The target is a CSN8/PSMD8/EIF3K domain-containing protein from the yeast family Phaffomycetaceae, and the sequence here may be just one domain of it. The binder is a nanobody of 122 residues.

Target sequence: MSTNTLVDRPSQRPDVIDEILTSLKRYDVSVIKDLEDYLFDQYENDYSDLNSNLALLKLYELSDETSVERQDSTLKILIKGLIQFTNSDFTLYLHLLPPYIFTTTNEYTTKIQGLVSLYELLISNKFDQFLAKNKELSLVDDHSVKLIEQTFLSNKNSKFIMSEAVSEEVSVTRLSKVVGQLLQN

Starting nanobody: QVQLQESGGGLVQAGGSLRLSCAAAGRILFLYAIGWFRQAPGKEREFVGTMSWLTDTPYYADSVKGRFIISRDNAKNTVYLQMNSLKPEDTAVYYCAAEPRGPSSRNRKVYWGQGTQVTVSS

In silico complex, binder last:
């Protein structure tokens, strides 16, 4: 999957999902199960659909649903964001999480904190520490780790230099805020 | 694609204990929940228990609650079934299964092991 600035339809997106995302159906809670099922397809076929994953997280926010399915999907979506850690996907996903994520300590919020710590290592260019930490936490499966490694190696070889001030300011500010909120228990 | 292999079955006297193992291999095991099923001769395959990925909280059939314990070793991709206080009616072929985690509007494939025999003598 290429750059984060191209939010166009991935070629693998089915027409039925595209109809949901390009119409008022995307705000209808009845499509949650379709988008959850589509997230499984994104994993089976090794791609990511930012707009679909944002739509799913937005539907959870609008419905104020608290369920095992919401928690499971949210963790899966965050891992997709780790695979694309060189773009803004992960931070965009974090922005849509409910406030209790940052103020409550339980098994679910601890897993999200773990994923944030893994993300922090990846954006800090510390892939060896990412591997060691994930071995301890067991949050990211071996296949997703291989995809993250591919992203890491491609990023090291990139010819494109993003504005350091803009990228660092946005990423550091959002990450520091999220980490600060999680620590303010 | 998920591949499952059970082990640890055998003959045990009533009241005894046995631990089954389910070794899993596959591309994206994280997407699957590993559960235990059993099939006694001439009966339908029945659910025994499964492990929730999210909470690490197992869920059990009523017939085995309090006697069976499911645990997981993520480093070995292995799920265990500790069977205590065994009864003759626990005699069955025990299977592990990998079921897709989360909701689905499609029938997704469930992967099964070959099974391991547990025989409980009176």
């Amino acid at each position: 999957m290429s750059t984060n600035t191209l939010v166009d339809r991935p070629s693998q997106r089915p027409d039925v999902i595209d109809e949901i995302l390009t119409s008022l159906k995307r705000y209808d809670v009845s499509v949650i199960k379709d988008l959850e099922d589509y997230l499984f397809d994104q994993y089976e076929n090794d791609y990511s659909d930012l707009n679909s994953n944002l739509a799913l997280l937005k539907l959870y926010e609008l419905s104020d649903e608290t369920s095992v399915e919401r928690q499971d999907s949210t963790l899966k979506i965050l891992i997709k964001g780790l695979i694309q850690f060189t773009n803004s996907d992960f931070t965009l996903y974090l922005h849509l999480l409910p406030p209790y994520i940052f103020t409550t300590t339980n098994e679910y919020t601890t897993k999200i904190q773990g994923l944030v710590s893994l993300y922090e290592l990846l954006i800090s260019n510390k892939f060896d520490q990412f591997l060691a930490k994930n071995k301890e936490l067991s949050l990211v499966d071996d296949h997703s780790v291989k995809l993250i490694e591919q992203t890491f190696l491609s990023n090291k070889n990139s010819k494109f230099i993003m504005s350091e001030a803009v990228s660092e300011e946005v990423s550091v500010t959002r990450l520091s805020k999220v980490v600060g909120q999680l620590l303010q228990n | 694609q998920v591949q499952l292999q059970e082990s640890g079955g055998g003959l045990v006297q009533a009241g005894g204990s046995l631990r089954l193992s389910c070794a899993a291999a596959g591309r994206i095991l994280f997407l699957y929940a590993i559960g235990w099923f059993r099939q006694a001769p001439g009966k339908e395959r029945e659910f025994v228990g499964t492990m929730s990925w999210l909470t690490d909280t197992p869920y059990y059939a009523d017939s085995v609650k309090g006697r069976f314990i499911i645990s997981r070793d993520n480093a070995k991709n292995t799920v265990y079934l500790q069977m205590n206080s065994l009864k003759p009616e626990d005699t069955a072929v025990y299977y592990c299964a990998a079921e897709p985690r989360g909701p689905s509007s499609r029938n997704r494939k469930v992967y099964w092991g070959q099974g391991t025999q547990v025989t409980v003598s009176s």

The site is mostly helical and rich in acidic residues. One stretch of the target presents D37, D41, E44 and D46 alongside the aromatic F40 and Y43, while another runs from V68 through D72 and K76 to I79. The target's E107, K111, D141 and H143 complete the surface. Both chains are numbered sequentially, with no antibody numbering scheme.

Every structure and binding effect below is a computational prediction, and none has been measured in a laboratory. Each variant is built on, and compared with, the best design so far, which we call the reference.

## Variant 1: P100A

What P100A is predicted to do to binding is weaken it. In the starting design, this CDR3 proline packs against the target's F40. With alanine, the complex cannot be modelled reliably, so there are no new contacts to inspect. Proline offers a nonpolar ring and also restrains the backbone, and alanine may fall short on either count.

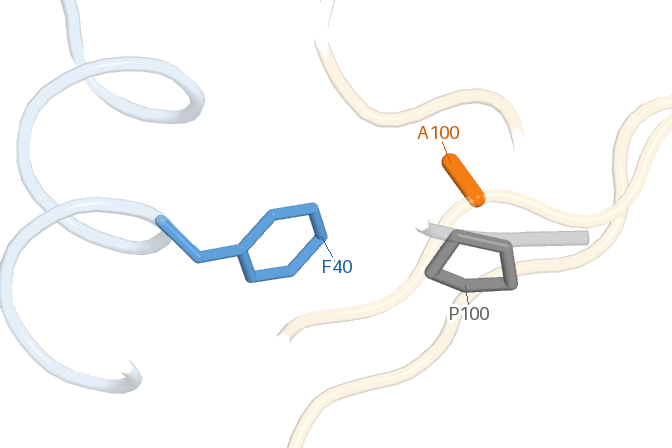
P100A beside the target's F40, with the old side chain in gray, the new one in orange and target residues in blue. Throughout, dashed lines are the polar contacts of just the one model drawn; the text goes by what most predictions agree on, which may be fewer bonds.

## Variant 2: R27P and R106L

Computed for R27P with R106L: weaker binding to the target. In the reference, R27 of CDR1 forms a salt bridge with the target's D46, hydrogen bonds to the E44 backbone and to H143, and rests against H143 too. R106 of CDR3 pairs with the target's D37 and D41.

The variant has no dependable binding geometry. Removing positive charges from an acidic interface is a plausible cause, but we cannot divide the blame between the mutations.

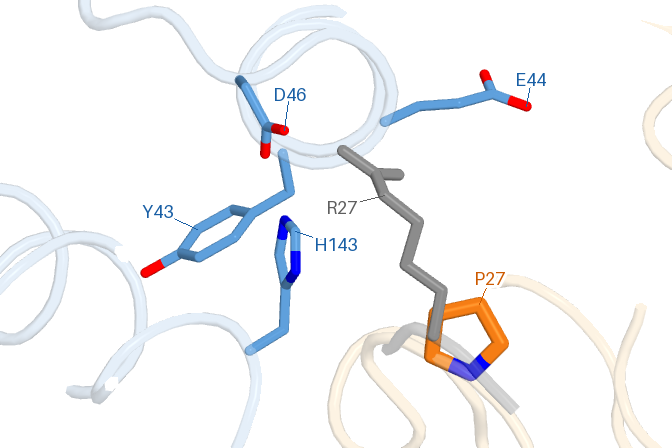
R27P with the target's Y43, E44, D46 and H143.

## Variant 3: L54V

If we introduce L54V, what we expect to see is steady binding. This CDR2 leucine lies against the target's V68 and Q71, and its backbone hydrogen bonds to K111. The shorter valine leans on L75 instead and retains the backbone bond. One nonpolar contact seems to stand in for another, and the starting design remains the reference.

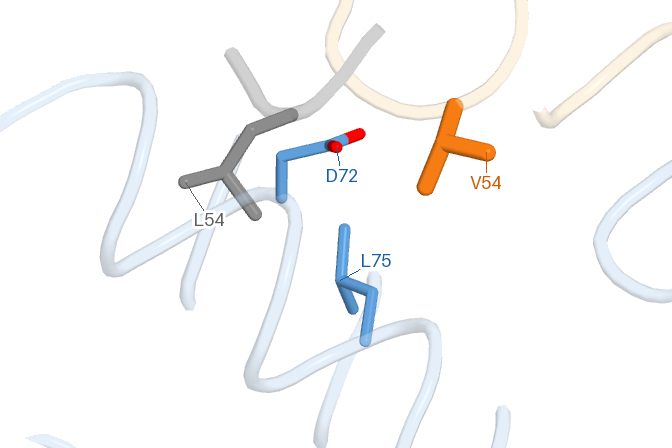
L54V near the target's D72 and L75, with the old binder laid onto the new pose.

## Variant 4: D56K and P100L

The variant combining D56K and P100L shows poorer predicted binding. D56 in CDR2 only grazes the target's E107, while P100 sits on F40. A lysine near a glutamate sounds attractive, and leucine can suit an aromatic ring, but the model is too uncertain to show either contact. Since alanine at 100 also does worse, losing the proline may be enough to explain this. The effect of D56K alone stays unknown.

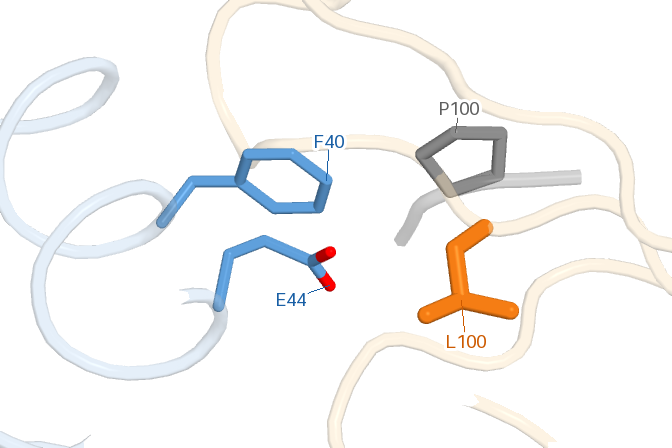
P100L with the target's F40 and E44.

## Variant 5: I28M

With I28M, binding is expected to decrease relative to the reference. I28 in CDR1 nestles against the target's Y43 and H143, and the methionine variant yields no trustworthy pose. Both side chains are hydrophobic, so shape may be the issue: isoleucine is compact and branched, whereas methionine is longer and more flexible.

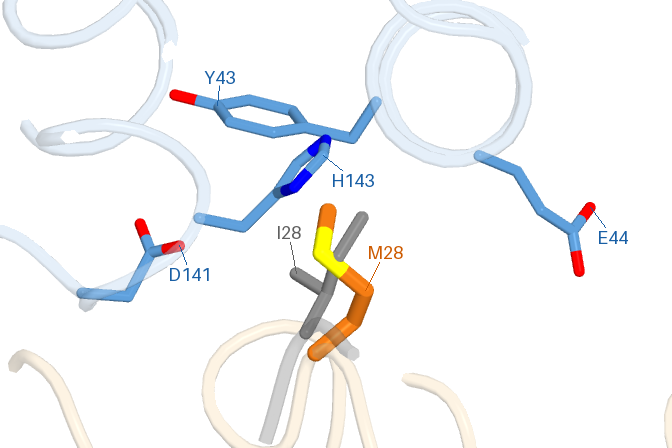
I28M among the target's Y43, E44, D141 and H143.

## Variant 6: Y32V

Y32V is predicted to weaken binding. The CDR1 tyrosine merely brushes the target's F40 and E44, yet with valine the nanobody's placement becomes uncertain. Such light contacts do not explain the result. The ring might instead support the nanobody's own loops.

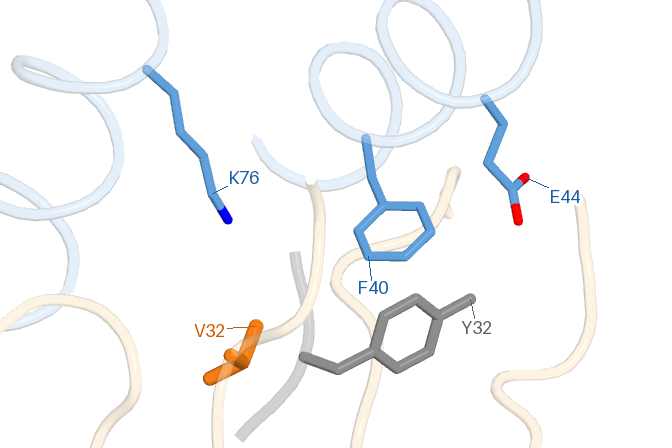
Y32V near the target's F40, E44 and K76, with the variant laid onto the earlier design's pose.

## Variant 7: R106W

For R106W, the computed result is weaker binding. This time the arginine that bridges to the target's D37 and D41 is changed alone, and again no convincing complex emerges. Tryptophan is bulky and, like the leucine tried earlier, uncharged. Both results fit the idea that these aspartates need a positive partner.

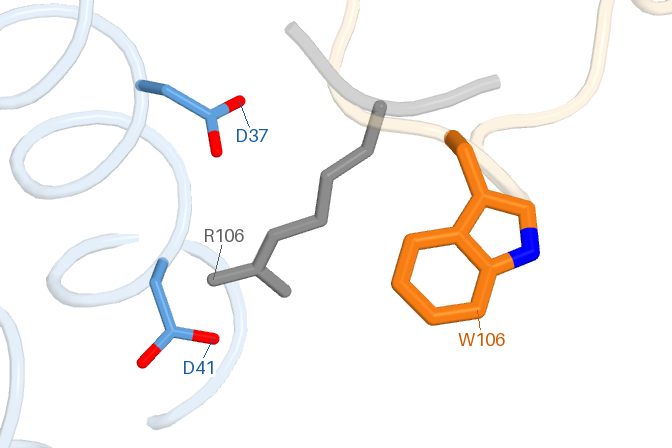
R106W opposite the target's D37 and D41.

## Variant 8: I28M and R108K

If we introduce I28M and R108K together, we can expect looser binding. R108 in CDR3 makes salt bridges with the target's D37, D41 and E44, hydrogen bonds to the D37 backbone and packs against F40. Lysine keeps the charge but lacks arginine's flat, branched tip, which can engage several partners at once.

The variant's pose is unresolved, however, and I28M is already unfavorable alone, so we cannot tell whether the lysine adds any harm.

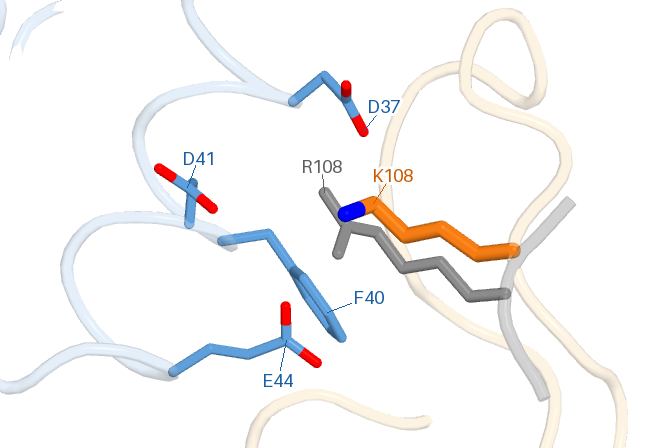
R108K with the target's D37, F40, D41 and E44.

## Variant 9: R27H and Y32K

The R27H and Y32K variant shows poorer binding in the prediction, with no reliable arrangement of the two chains. Histidine is shorter than arginine and mostly neutral, so it is unlikely to preserve the salt bridge to the target's D46. Lysine at 32 removes the ring that lightly touches F40 and E44. Either mutation could be responsible.

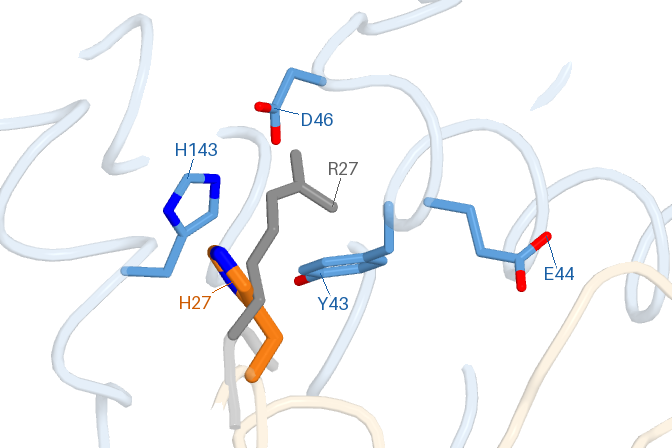
R27H near the target's Y43, E44, D46 and H143, with the variant laid onto the earlier design's pose.

## Variant 10: F30I

Once F30I is in place, binding is expected to increase greatly over the reference. The CDR1 phenylalanine packs against the target's I79 and D141. Isoleucine keeps D141, trades I79 for Y43, and gains a hydrogen bond from its backbone to K76.

CDR2 responds too, with L54 now meeting the target's K76 and T55 meeting D72. The smaller side chain may let the nanobody settle more snugly, apparently outweighing a new like-charge approach between framework R72 and the target's K111. F30I is carried forward in the new reference.

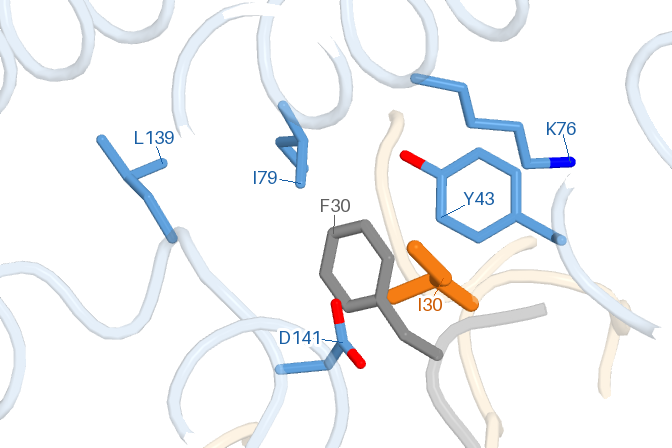
F30I surrounded by the target's Y43, K76, I79, L139 and D141.

## Variant 11: T55V

What T55V does to predicted binding is strengthen it. Threonine and valine at this CDR2 position pack against the same target residues, V68, Q71 and D72, so no new partner explains the gain. The two are nearly identical in shape, but valine has a methyl in place of the hydroxyl. That may suit V68 better and avoid burying a polar group with no hydrogen bond to the target. T55V joins F30I in the reference.

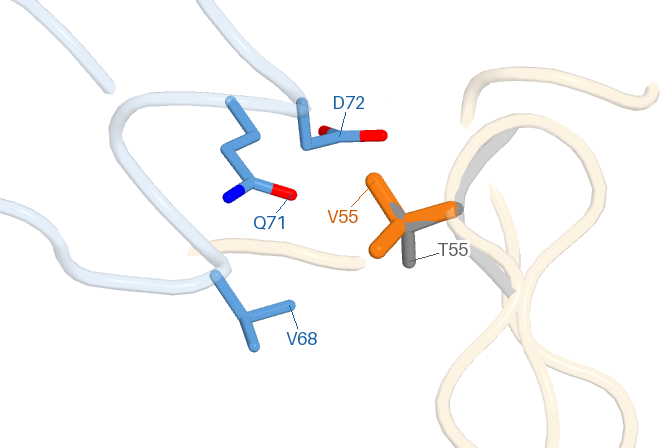
T55V against the target's V68, Q71 and D72.

## Variant 12: G102Y

Computed for G102Y: essentially unaltered binding. The CDR3 glycine hardly reaches the target's D37 and E69. Tyrosine packs against E36 and E69 and hydrogen bonds to D72 and S73, including the S73 backbone. The nanobody's R108 also recovers a salt bridge to E44 that the current reference lacks.

Meanwhile, neighboring P103 loses its hold on the target's K33 and D37. Gains and losses may cancel, a reminder that extra contacts need not make a better design. The reference keeps its glycine.

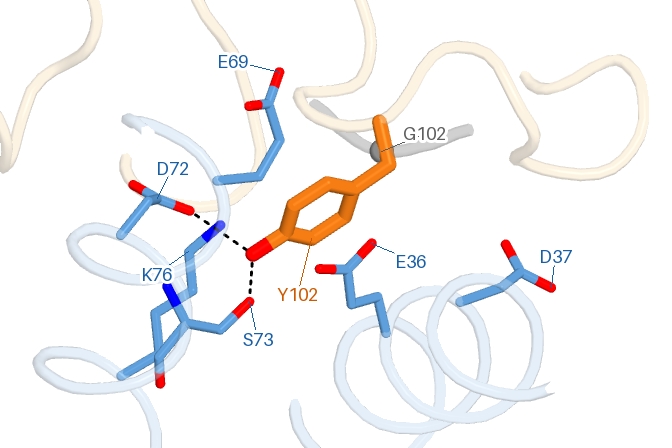
G102Y with the target's E36, D37, E69, D72, S73 and K76.

## Variant 13: R27D

If we introduce R27D, the model gives looser binding. Aspartate still hydrogen bonds to the target's H143, but the packing there, the bond to the E44 backbone and the salt bridge to D46 all disappear. It also brings negative charge to an acidic patch. Proline, histidine and aspartate all lack arginine's reach and dependable positive charge, which probably matter here, though only this variant tests the position alone.

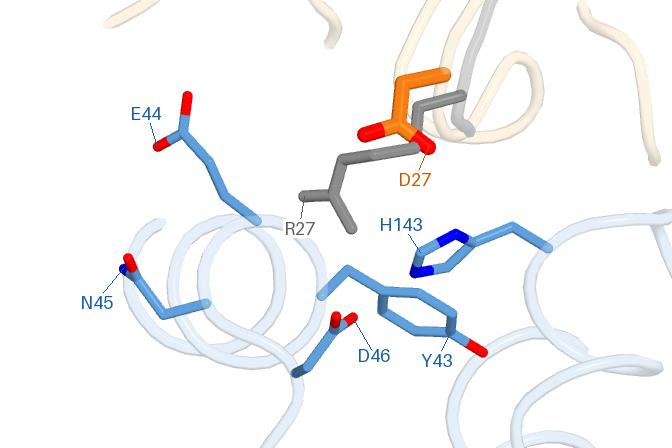
R27D with the target's Y43, E44, N45, D46 and H143.

## Variant 14: L31I and R108Y

The L31I and R108Y variant shows far poorer predicted binding. In the reference, L31 of CDR1 packs against the target's F40 and Y43, whereas isoleucine offers only a backbone hydrogen bond to K76. Tyrosine at 108 makes no lasting contact, giving up arginine's links to D37, D41 and F40.

The whole nanobody shifts. Its I28 leaves the target's Y43 and H143 for D141, L29 moves onto Y43 and D141, and I30 loses its backbone bond to K76. Both mutated positions normally touch F40, so losing that grip may drive the shift, but their separate effects are unknown.

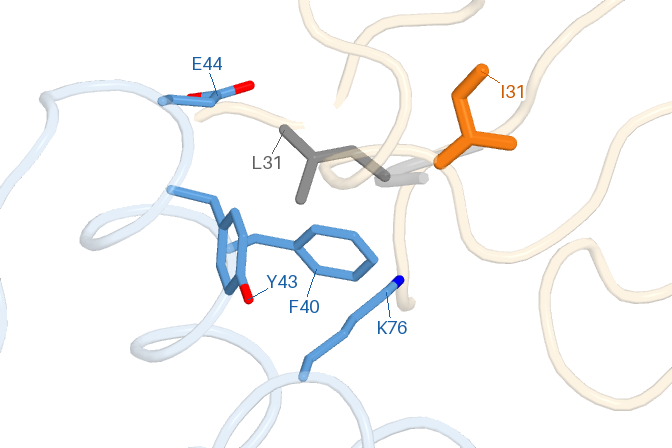
L31I near the target's F40, Y43, E44 and K76.

## Variant 15: P103L and V110T

With P103L and V110T, both in CDR3, binding is expected to increase relative to the reference. P103 packs against the target's K33, E36 and D37, while leucine only skims K33. Neither valine nor threonine at 110 holds a contact with the target.

These contacts do not account for the improvement. A change in the shape or flexibility of CDR3 is possible, but neither mutation can be credited alone. Both are kept.

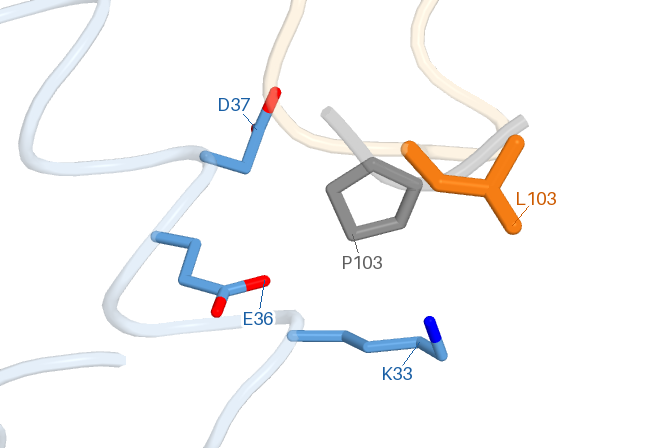
P103L with the target's K33, E36 and D37.

## The resulting design

The best design overall carries F30I, T55V, P103L and V110T. It is predicted to bind far better than the starting nanobody, and its interface is modelled with confidence.

Final sequence: QVQLQESGGGLVQAGGSLRLSCAAAGRILILYAIGWFRQAPGKEREFVGTMSWLVDTPYYADSVKGRFIISRDNAKNTVYLQMNSLKPEDTAVYYCAAEPRGLSSRNRKTYWGQGTQVTVSS

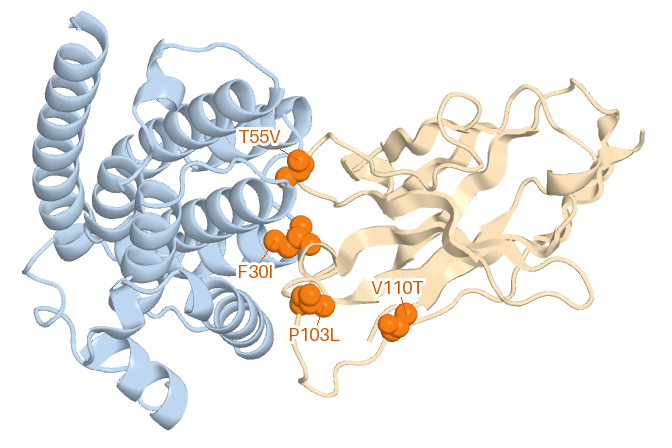
The final complex, with the target in pale blue, the binder in pale orange and side chains that differ from the start as orange spheres.

## What this target wants

The predictions favor long, positively charged side chains opposite the target's acidic residues. In the final design, the nanobody's R27 reaches D46, R106 pairs with D37, R108 with D37 and D41, and R101 with D72. Changing R27 or R106 alone weakens predicted binding. R108 looks important from its contacts, although it is only changed in combination, and R101 is untested.

They also favor well-fitted nonpolar side chains around the target's F40 and Y43: the nanobody's I28, I30, L31 and P100. Shape seems to count for more than bulk, as isoleucine beats methionine at 28 and phenylalanine at 30. In CDR2, valine is preferred to threonine at 55, against the target's V68, while position 54 accepts leucine or valine in the starting design. Leucine at 103 and threonine at 110 are supported only as a pair.

The models argue against neutral or acidic replacements for the interface arginines, and against removing P100 or the lightly touching Y32. They also show no net benefit from filling position 102 with tyrosine, despite the contacts it adds.